# Substitutions in a minibinder against an Actinomycetes antitoxin

An arginine stands out at the binding site of this Actinomycetes antitoxin, lying where a group of acidic side chains meets a largely hydrophobic helical surface. A 63-residue minibinder covers the site, mainly with its second helix.

Target sequence: MTDGPSEEPRFSPRPRRTAPEAGRRDTENALTELRAIVRRTEIVRDAGRDHFADGHPAYDVASMVILRLASLLERPELNMAHGPLSEDEVVAIRTTRNIAAHAGYRGMNDDLFWAAVTVRVPDIVRRLLEHLDDDLDDA

Starting binder sequence: MTREEKEKKLIKIAKKALDEAKKSGKKNSPAMDIAVFLAYALAAMYGTEEVKKVVKEVLEFLK

Co-folded model of the target and the binder:
Amino acid sequence: MTDGPSEEPRFSPRPRRTAPEAGRRDTENALTELRAIVRRTEIVRDAGRDHFADGHPAYDVASMVILRLASLLERPELNMAHGPLSEDEVVAIRTTRNIAAHAGYRGMNDDLFWAAVTVRVPDIVRRLLEHLDDDLDDA
Amino acid sequence: MTREEKEKKLIKIAKKALDEAKKSGKKNSPAMDIAVFLAYALAAMYGTEEVKKVVKEVLEFLK
Repeated sequence: MTDGPSEEPRFSPRPRRTAPEAGRRDTENALTELRAIVRRTEIVRDAGRDHFADGHPAYDVASMVILRLASLLERPELNMAHGPLSEDEVVAIRTTRNIAAHAGYRGMNDDLFWAAVTVRVPDIVRRLLEHLDDDLDDA
Repeated sequence: MTREEKEKKLIKIAKKALDEAKKSGKKNSPAMDIAVFLAYALAAMYGTEEVKKVVKEVLEFLK
């Protein structure tokens, strides 16, 4: 009858949360990751287009932007049937991730890669941030 | 889906998105996102003349 104090054997440094609290934390983590992506797009933009090519550090940062964005779109808190991104947008981002993950494709069209990372991603992330902020406020 | 079928499907989506972006006159739109991302992916995956044409059209609209 004295198995009540089982807190210590659980060995979790953080208390367990109810499902709504776990969902809020997942959303807050997604917000943090999205903001980090925006900062990385700013690093790419600030490095400038003139030297933006395979072999430049900003090129690797740009690849990471695509990979991280595509990974975030797999998360349940961002994968909504009526979210701010259309199905075709998600397909387009996922298709681009496959190229960013394979070094053999680099350099095919750096102008489009530049536009995707420095112009399109910031707008996509802004829409995702606004969507997630609205969900937190409504909760 | 074959490689050729995938190419045709992605080209169709990219062309539709570019047309929608042109009609709206807005360069900051979901249609423009689709057009840019798919044109980049198509250029990396395929070397066909149809892909090169789509890529050129997207780049021209971005100017």

The arginine is target Arg120, and binder Lys27, Asn28, Met32, Asp33, Val36 and Phe37 all contact it at the outset. Each mutant is built from and compared with the current lead, initially the starting design. All structures and binding outcomes here are predictions, with no laboratory measurement behind them.

## Ala44Phe

With Ala44Phe in binder helix 2, predicted affinity falls sharply. Alanine rests against target Ile99 and Tyr105. Phenylalanine keeps Ile99, trades Tyr105 for Met108 and makes a backbone hydrogen bond with Arg106. The ring may be too bulky to sit comfortably beside this target loop.

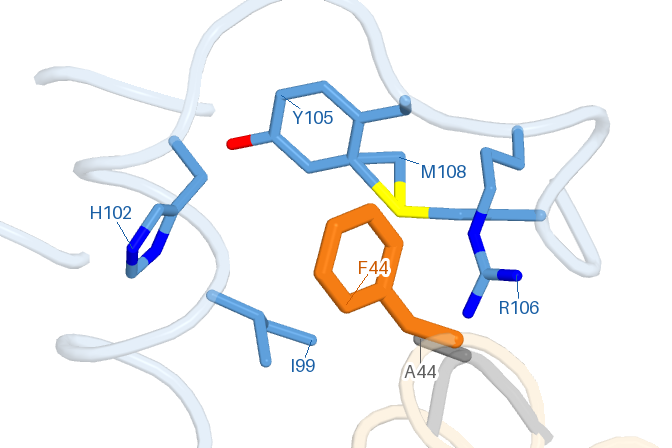
Ala44Phe near target Ile99, Tyr105, Arg106 and Met108, with the old side chain gray, the new one orange and target residues blue. Throughout, dashed lines are the polar contacts of just the one model drawn; the text goes by what most predictions agree on, which may be fewer bonds.

## Asp19Asn

Asp19Asn in helix 1 leaves computed binding about level and is not kept. Neither side chain makes a lasting contact with the target, which probably explains why removing the charge matters so little.

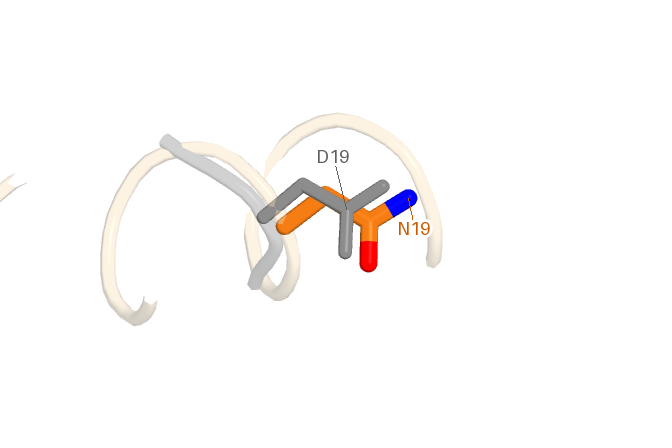
Asp19Asn, with no target residue near enough to be drawn.

## Val36Trp

The helix 2 mutant Val36Trp underperforms the current lead in silico by a wide margin. Valine fits against target Ala115, Ala116 and Arg120, whereas the mutant cannot be placed reliably on the target. The small target alanines likely bring the helices too close together for an indole ring.

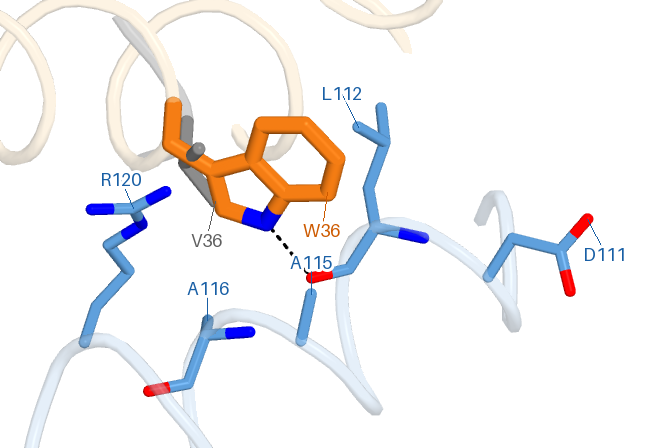
Val36Trp with target Leu112, Ala115, Ala116 and Arg120.

## Asp33Glu

Asp33Glu sends computed binding down. In helix 2, the aspartate forms salt bridges with target Arg120 and Arg127, but also lies near the negative charges of Glu89 and Asp123. The longer glutamate keeps the Arg127 bridge and loses the one to Arg120, so it appears to give up attraction without easing repulsion.

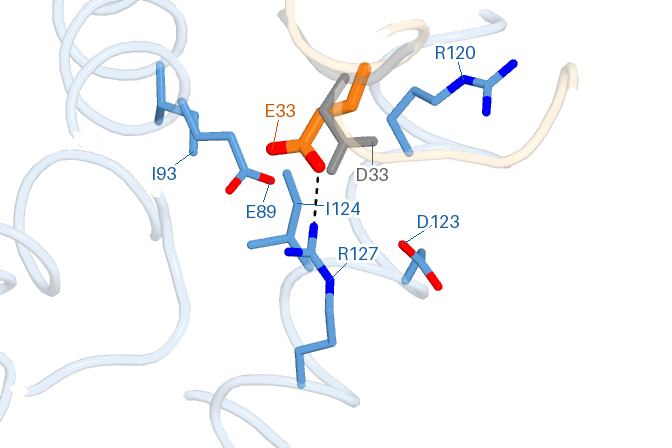
Asp33Glu among target Glu89, Arg120, Asp123 and Arg127.

## Ala44Met

Predicted affinity falls with Ala44Met. Alanine's packing against target Ile99 and Tyr105 gives way to packing against Ile99 and Ala100, plus a hydrogen bond between the backbones of Met44 and target Tyr105. Elsewhere, binder Ile13, Val36 and Tyr40 lose touch with target Asp88, Ala115 and Ile99, respectively. As with phenylalanine, extra bulk here seems to disturb the fit.

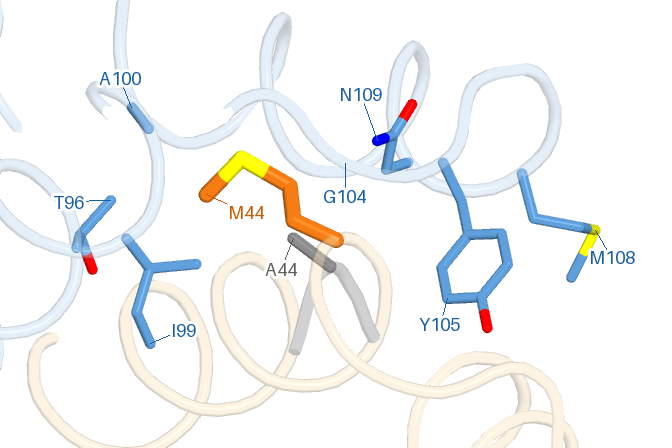
Ala44Met beside target Ile99, Ala100 and Tyr105.

## Ala43Ser

Ala43Ser outperforms the starting design in silico and becomes the current lead. This helix 2 alanine only grazes target Met108 and Asn109, and serine brushes the same residues along with Gly107. A small hydroxyl may suit the polar groups of that loop, but these faint contacts do not establish the cause.

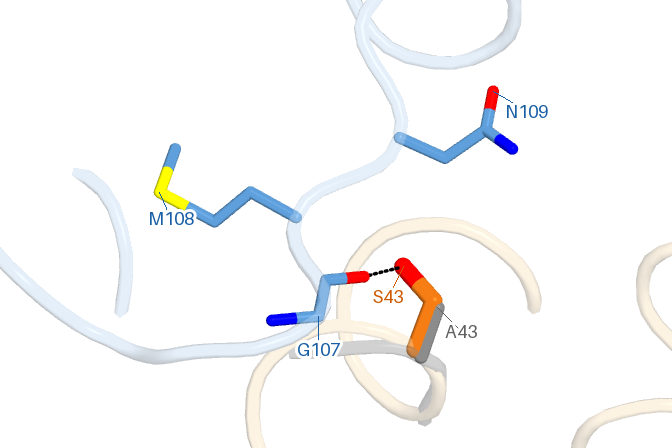
Ala43Ser next to target Gly107, Met108 and Asn109.

## Ile34Lys

When Ile34Lys is added to the Ser43 lead, computed binding goes down steeply. The helix 2 isoleucine lies against target Asp88 and Glu89. Lysine could in principle pair with those acids, yet no dependable bound arrangement emerges. The branched hydrophobic shape may matter more here than complementary charge.

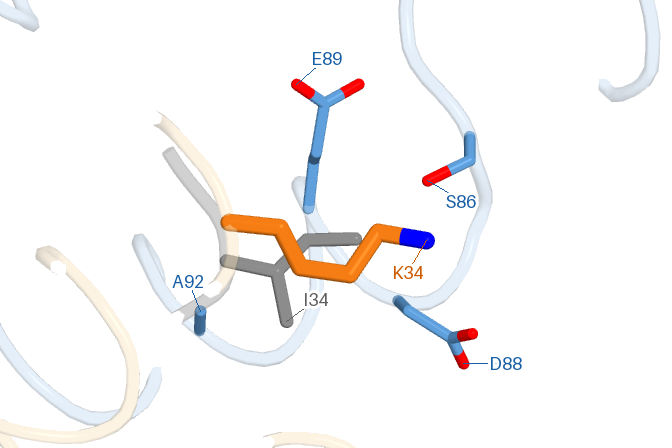
Ile34Lys with target Ser86, Asp88, Glu89 and Ala92.

## Ile34Arg

Ile34Arg brings a large fall in predicted affinity. Arginine still lies against target Asp88 and Glu89, but forms no salt bridge. Binder Asn28 loses its hydrogen bond to target Asp123, binder Asp33 its packing against Glu89, and binder Phe37 a backbone hydrogen bond with Thr96. Both long, positive side chains thus seem poor substitutes for isoleucine in seating the helix.

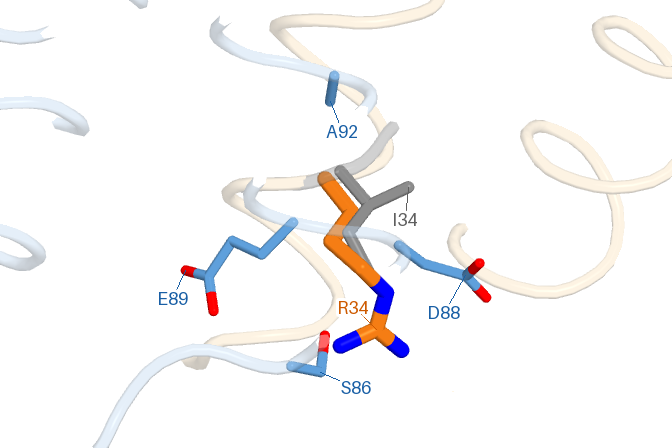
Ile34Arg with target Ser86, Asp88, Glu89 and Ala92.

## Ala39Trp

In silico, Ala39Trp badly underperforms the current lead. Alanine in helix 2 touches target Leu112, while the tryptophan mutant has no trustworthy modelled position on the target. Lack of room is a plausible cause, though there are no new contacts to confirm it.

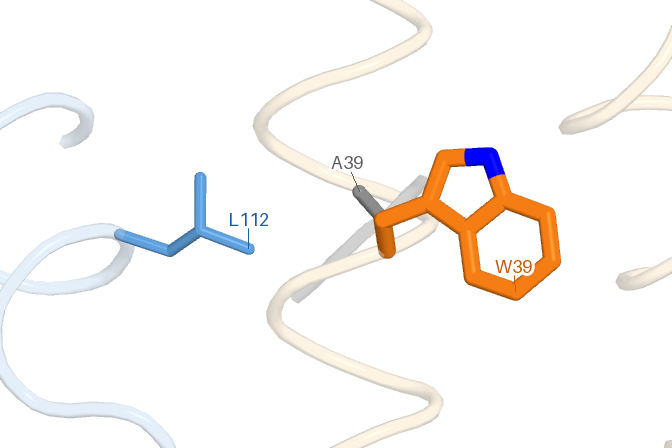
Ala39Trp beside target Leu112.

## Asp33Asn

Predicted affinity rises with Asp33Asn, which joins Ser43 in the current lead. The salt bridges to target Arg120 and Arg127 disappear, as does the like charge near Glu89 and Asp123. Asparagine instead hydrogen bonds to Glu89, Arg120 and Asp123 and rests against Arg120 and Ile124. A neutral amide both donates and accepts hydrogen bonds, which likely suits this patch of mixed charge.

Binder Pro30 also gains contact with target Glu89. The improvement comes even though binder Asn28 loses its hydrogen bond to target Asp123 and binder Val55 parts from Leu112.

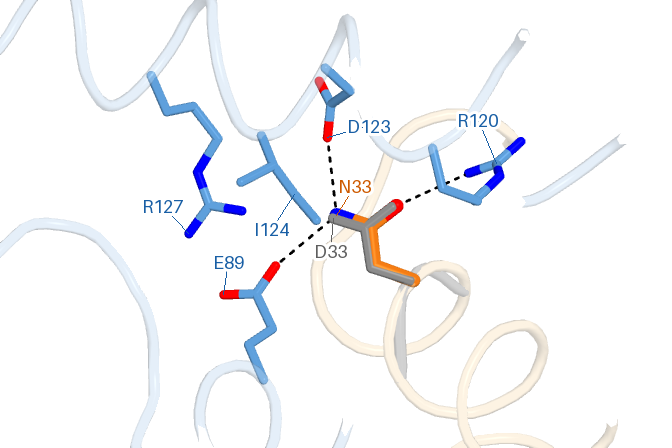
Asp33Asn among target Glu89, Arg120, Asp123, Ile124 and Arg127.

## Met45Lys

Met45Lys, made on the lead carrying Asn33 and Ser43, lowers computed binding. Either side chain reaches target Ile99 from helix 2, but with lysine present, binder Tyr40 and Ala44 no longer do. The charge may unsettle the hydrophobic cluster around that isoleucine.

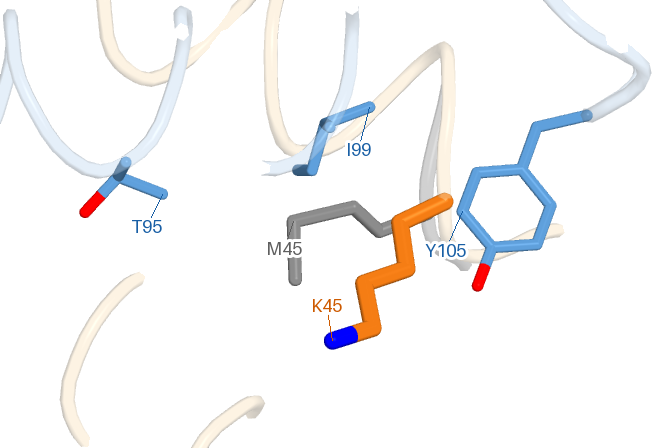
Met45Lys near target Thr95, Ile99 and Tyr105.

## Asn33Trp

With Asn33Trp, predicted affinity falls far below that of the current lead. Tryptophan keeps a hydrogen bond to target Glu89 and lies against Glu89, Ile93, Arg120 and Ile124, but forfeits the hydrogen bonds to Arg120 and Asp123. Binder Lys16 gains a salt bridge with target Asp88, and binder Val55 and Leu59 pick up Leu112 and Asp111, respectively. These additions apparently cannot replace a compact polar group among the charges.

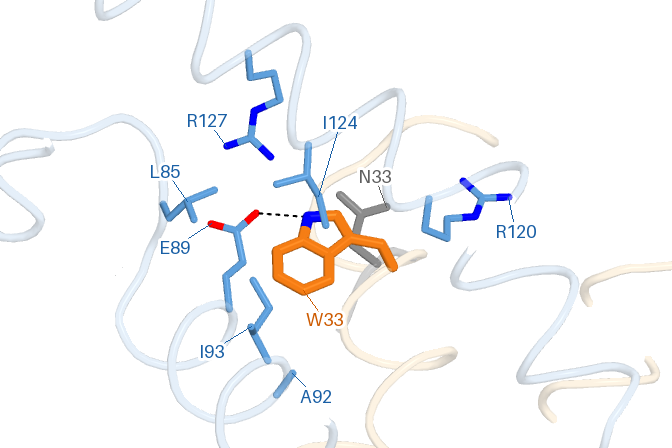
Asn33Trp with target Glu89, Ile93, Arg120 and Ile124.

## Ala41Thr

The Ala41Thr mutant underperforms in silico. Alanine in helix 2 touches target Thr95, and threonine keeps that contact while adding Ile99 and a hydrogen bond to Thr96. The contacts do not explain the loss, although threonine's weaker preference for helices could contribute.

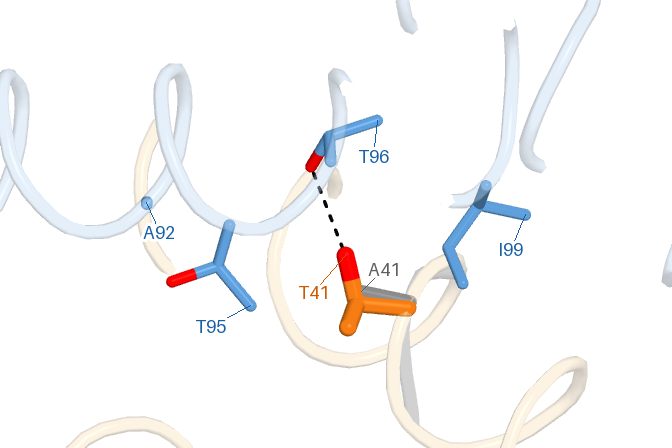
Ala41Thr beside target Thr95, Thr96 and Ile99.

## Phe37His

Computed binding goes down with Phe37His. From helix 2, phenylalanine fills a pocket lined by target Ile66, Ala92, Ile93, Thr96, Ala116, Arg120 and Ile124. Histidine hydrogen bonds with Thr96 but no longer reaches Ile66, Ile93 or Ile124. The smaller, more polar ring probably sacrifices more hydrophobic burial than its hydrogen bonding repays.

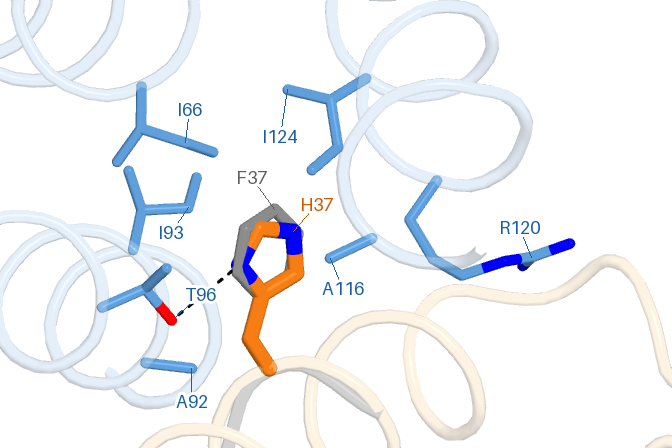
Phe37His among target Ile66, Ile93, Thr96 and Ile124.

## Tyr40Leu

Tyr40Leu leaves predicted affinity essentially unchanged, and the current lead keeps its helix 2 tyrosine. Leucine retains target Thr96, Met108, Leu112 and Phe113 but lets go of Ile99. Binder Leu10 and Leu38 gain contact with target Thr95, and binder Ser43 settles against Asn109. Meanwhile, binder Ile13 leaves target Asp88, and binder Asn33 loses its Arg120 packing and Asp123 hydrogen bond. The gains and losses seem to cancel.

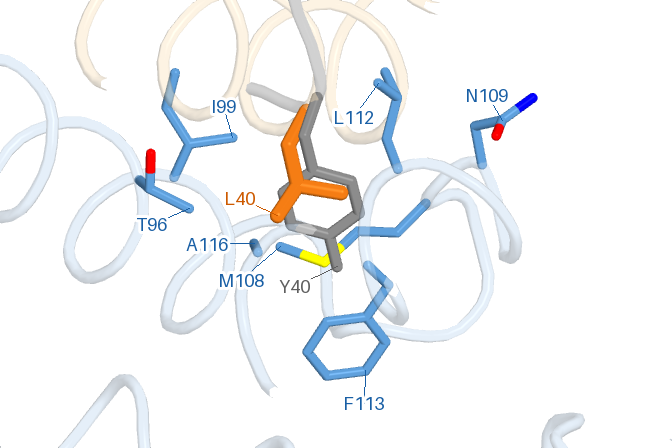
Tyr40Leu with target Thr96, Ile99, Met108, Leu112 and Phe113.

## Leu10Val

Leu10Val in helix 1 underperforms the current lead in silico. Leucine only skims target Val91 and Thr95, and valine has no persistent target contact. Binder Leu38 gains target Thr95, while binder Tyr40 loses Ile99. The effect may be indirect, arising from altered packing between the binder's own helices.

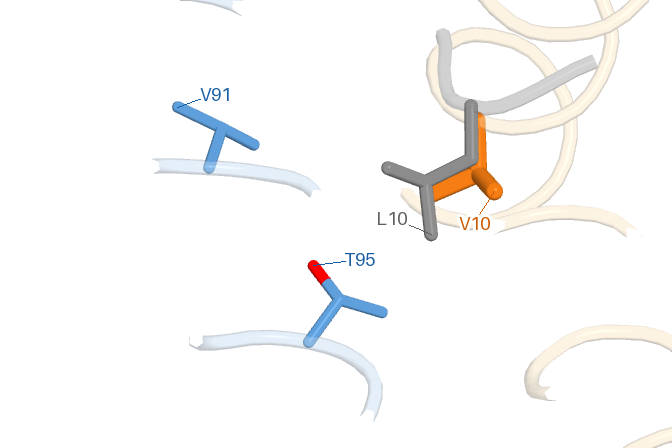
Leu10Val near target Val91 and Thr95.

## Asp33Asn with Ala43Ser

The best design overall carries Asp33Asn and Ala43Ser, and its predicted affinity is far above that of the start. Its interface is modelled with confidence.

Final binder sequence: MTREEKEKKLIKIAKKALDEAKKSGKKNSPAMNIAVFLAYALSAMYGTEEVKKVVKEVLEFLK

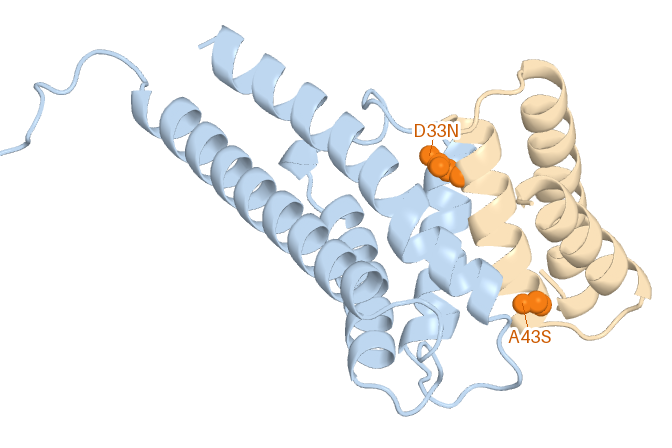
The final complex, with the target pale blue, the binder pale orange and the Asp33Asn and Ala43Ser side chains as orange spheres.

## What the target wants from a binder

The predictions favor an interface carried by helix 2, with binder Phe37 in the isoleucine-lined pocket, Ile34 against target Asp88 and Glu89, and Met45 on target Ile99. Binder position 40 accepts tyrosine or leucine. At position 33, they favor a compact, neutral amide that hydrogen bonds to target Arg120 and its acidic neighbors, and at position 43, serine over alanine.

Close-fitting binder positions do best in silico with Val36, Ala39, Ala41 and Ala44, and Leu10 is worth keeping despite its marginal contact. The substitutions to avoid are larger residues at those close-fitting positions, positive charge at 34 or 45, an acid or tryptophan at 33, and histidine at 37.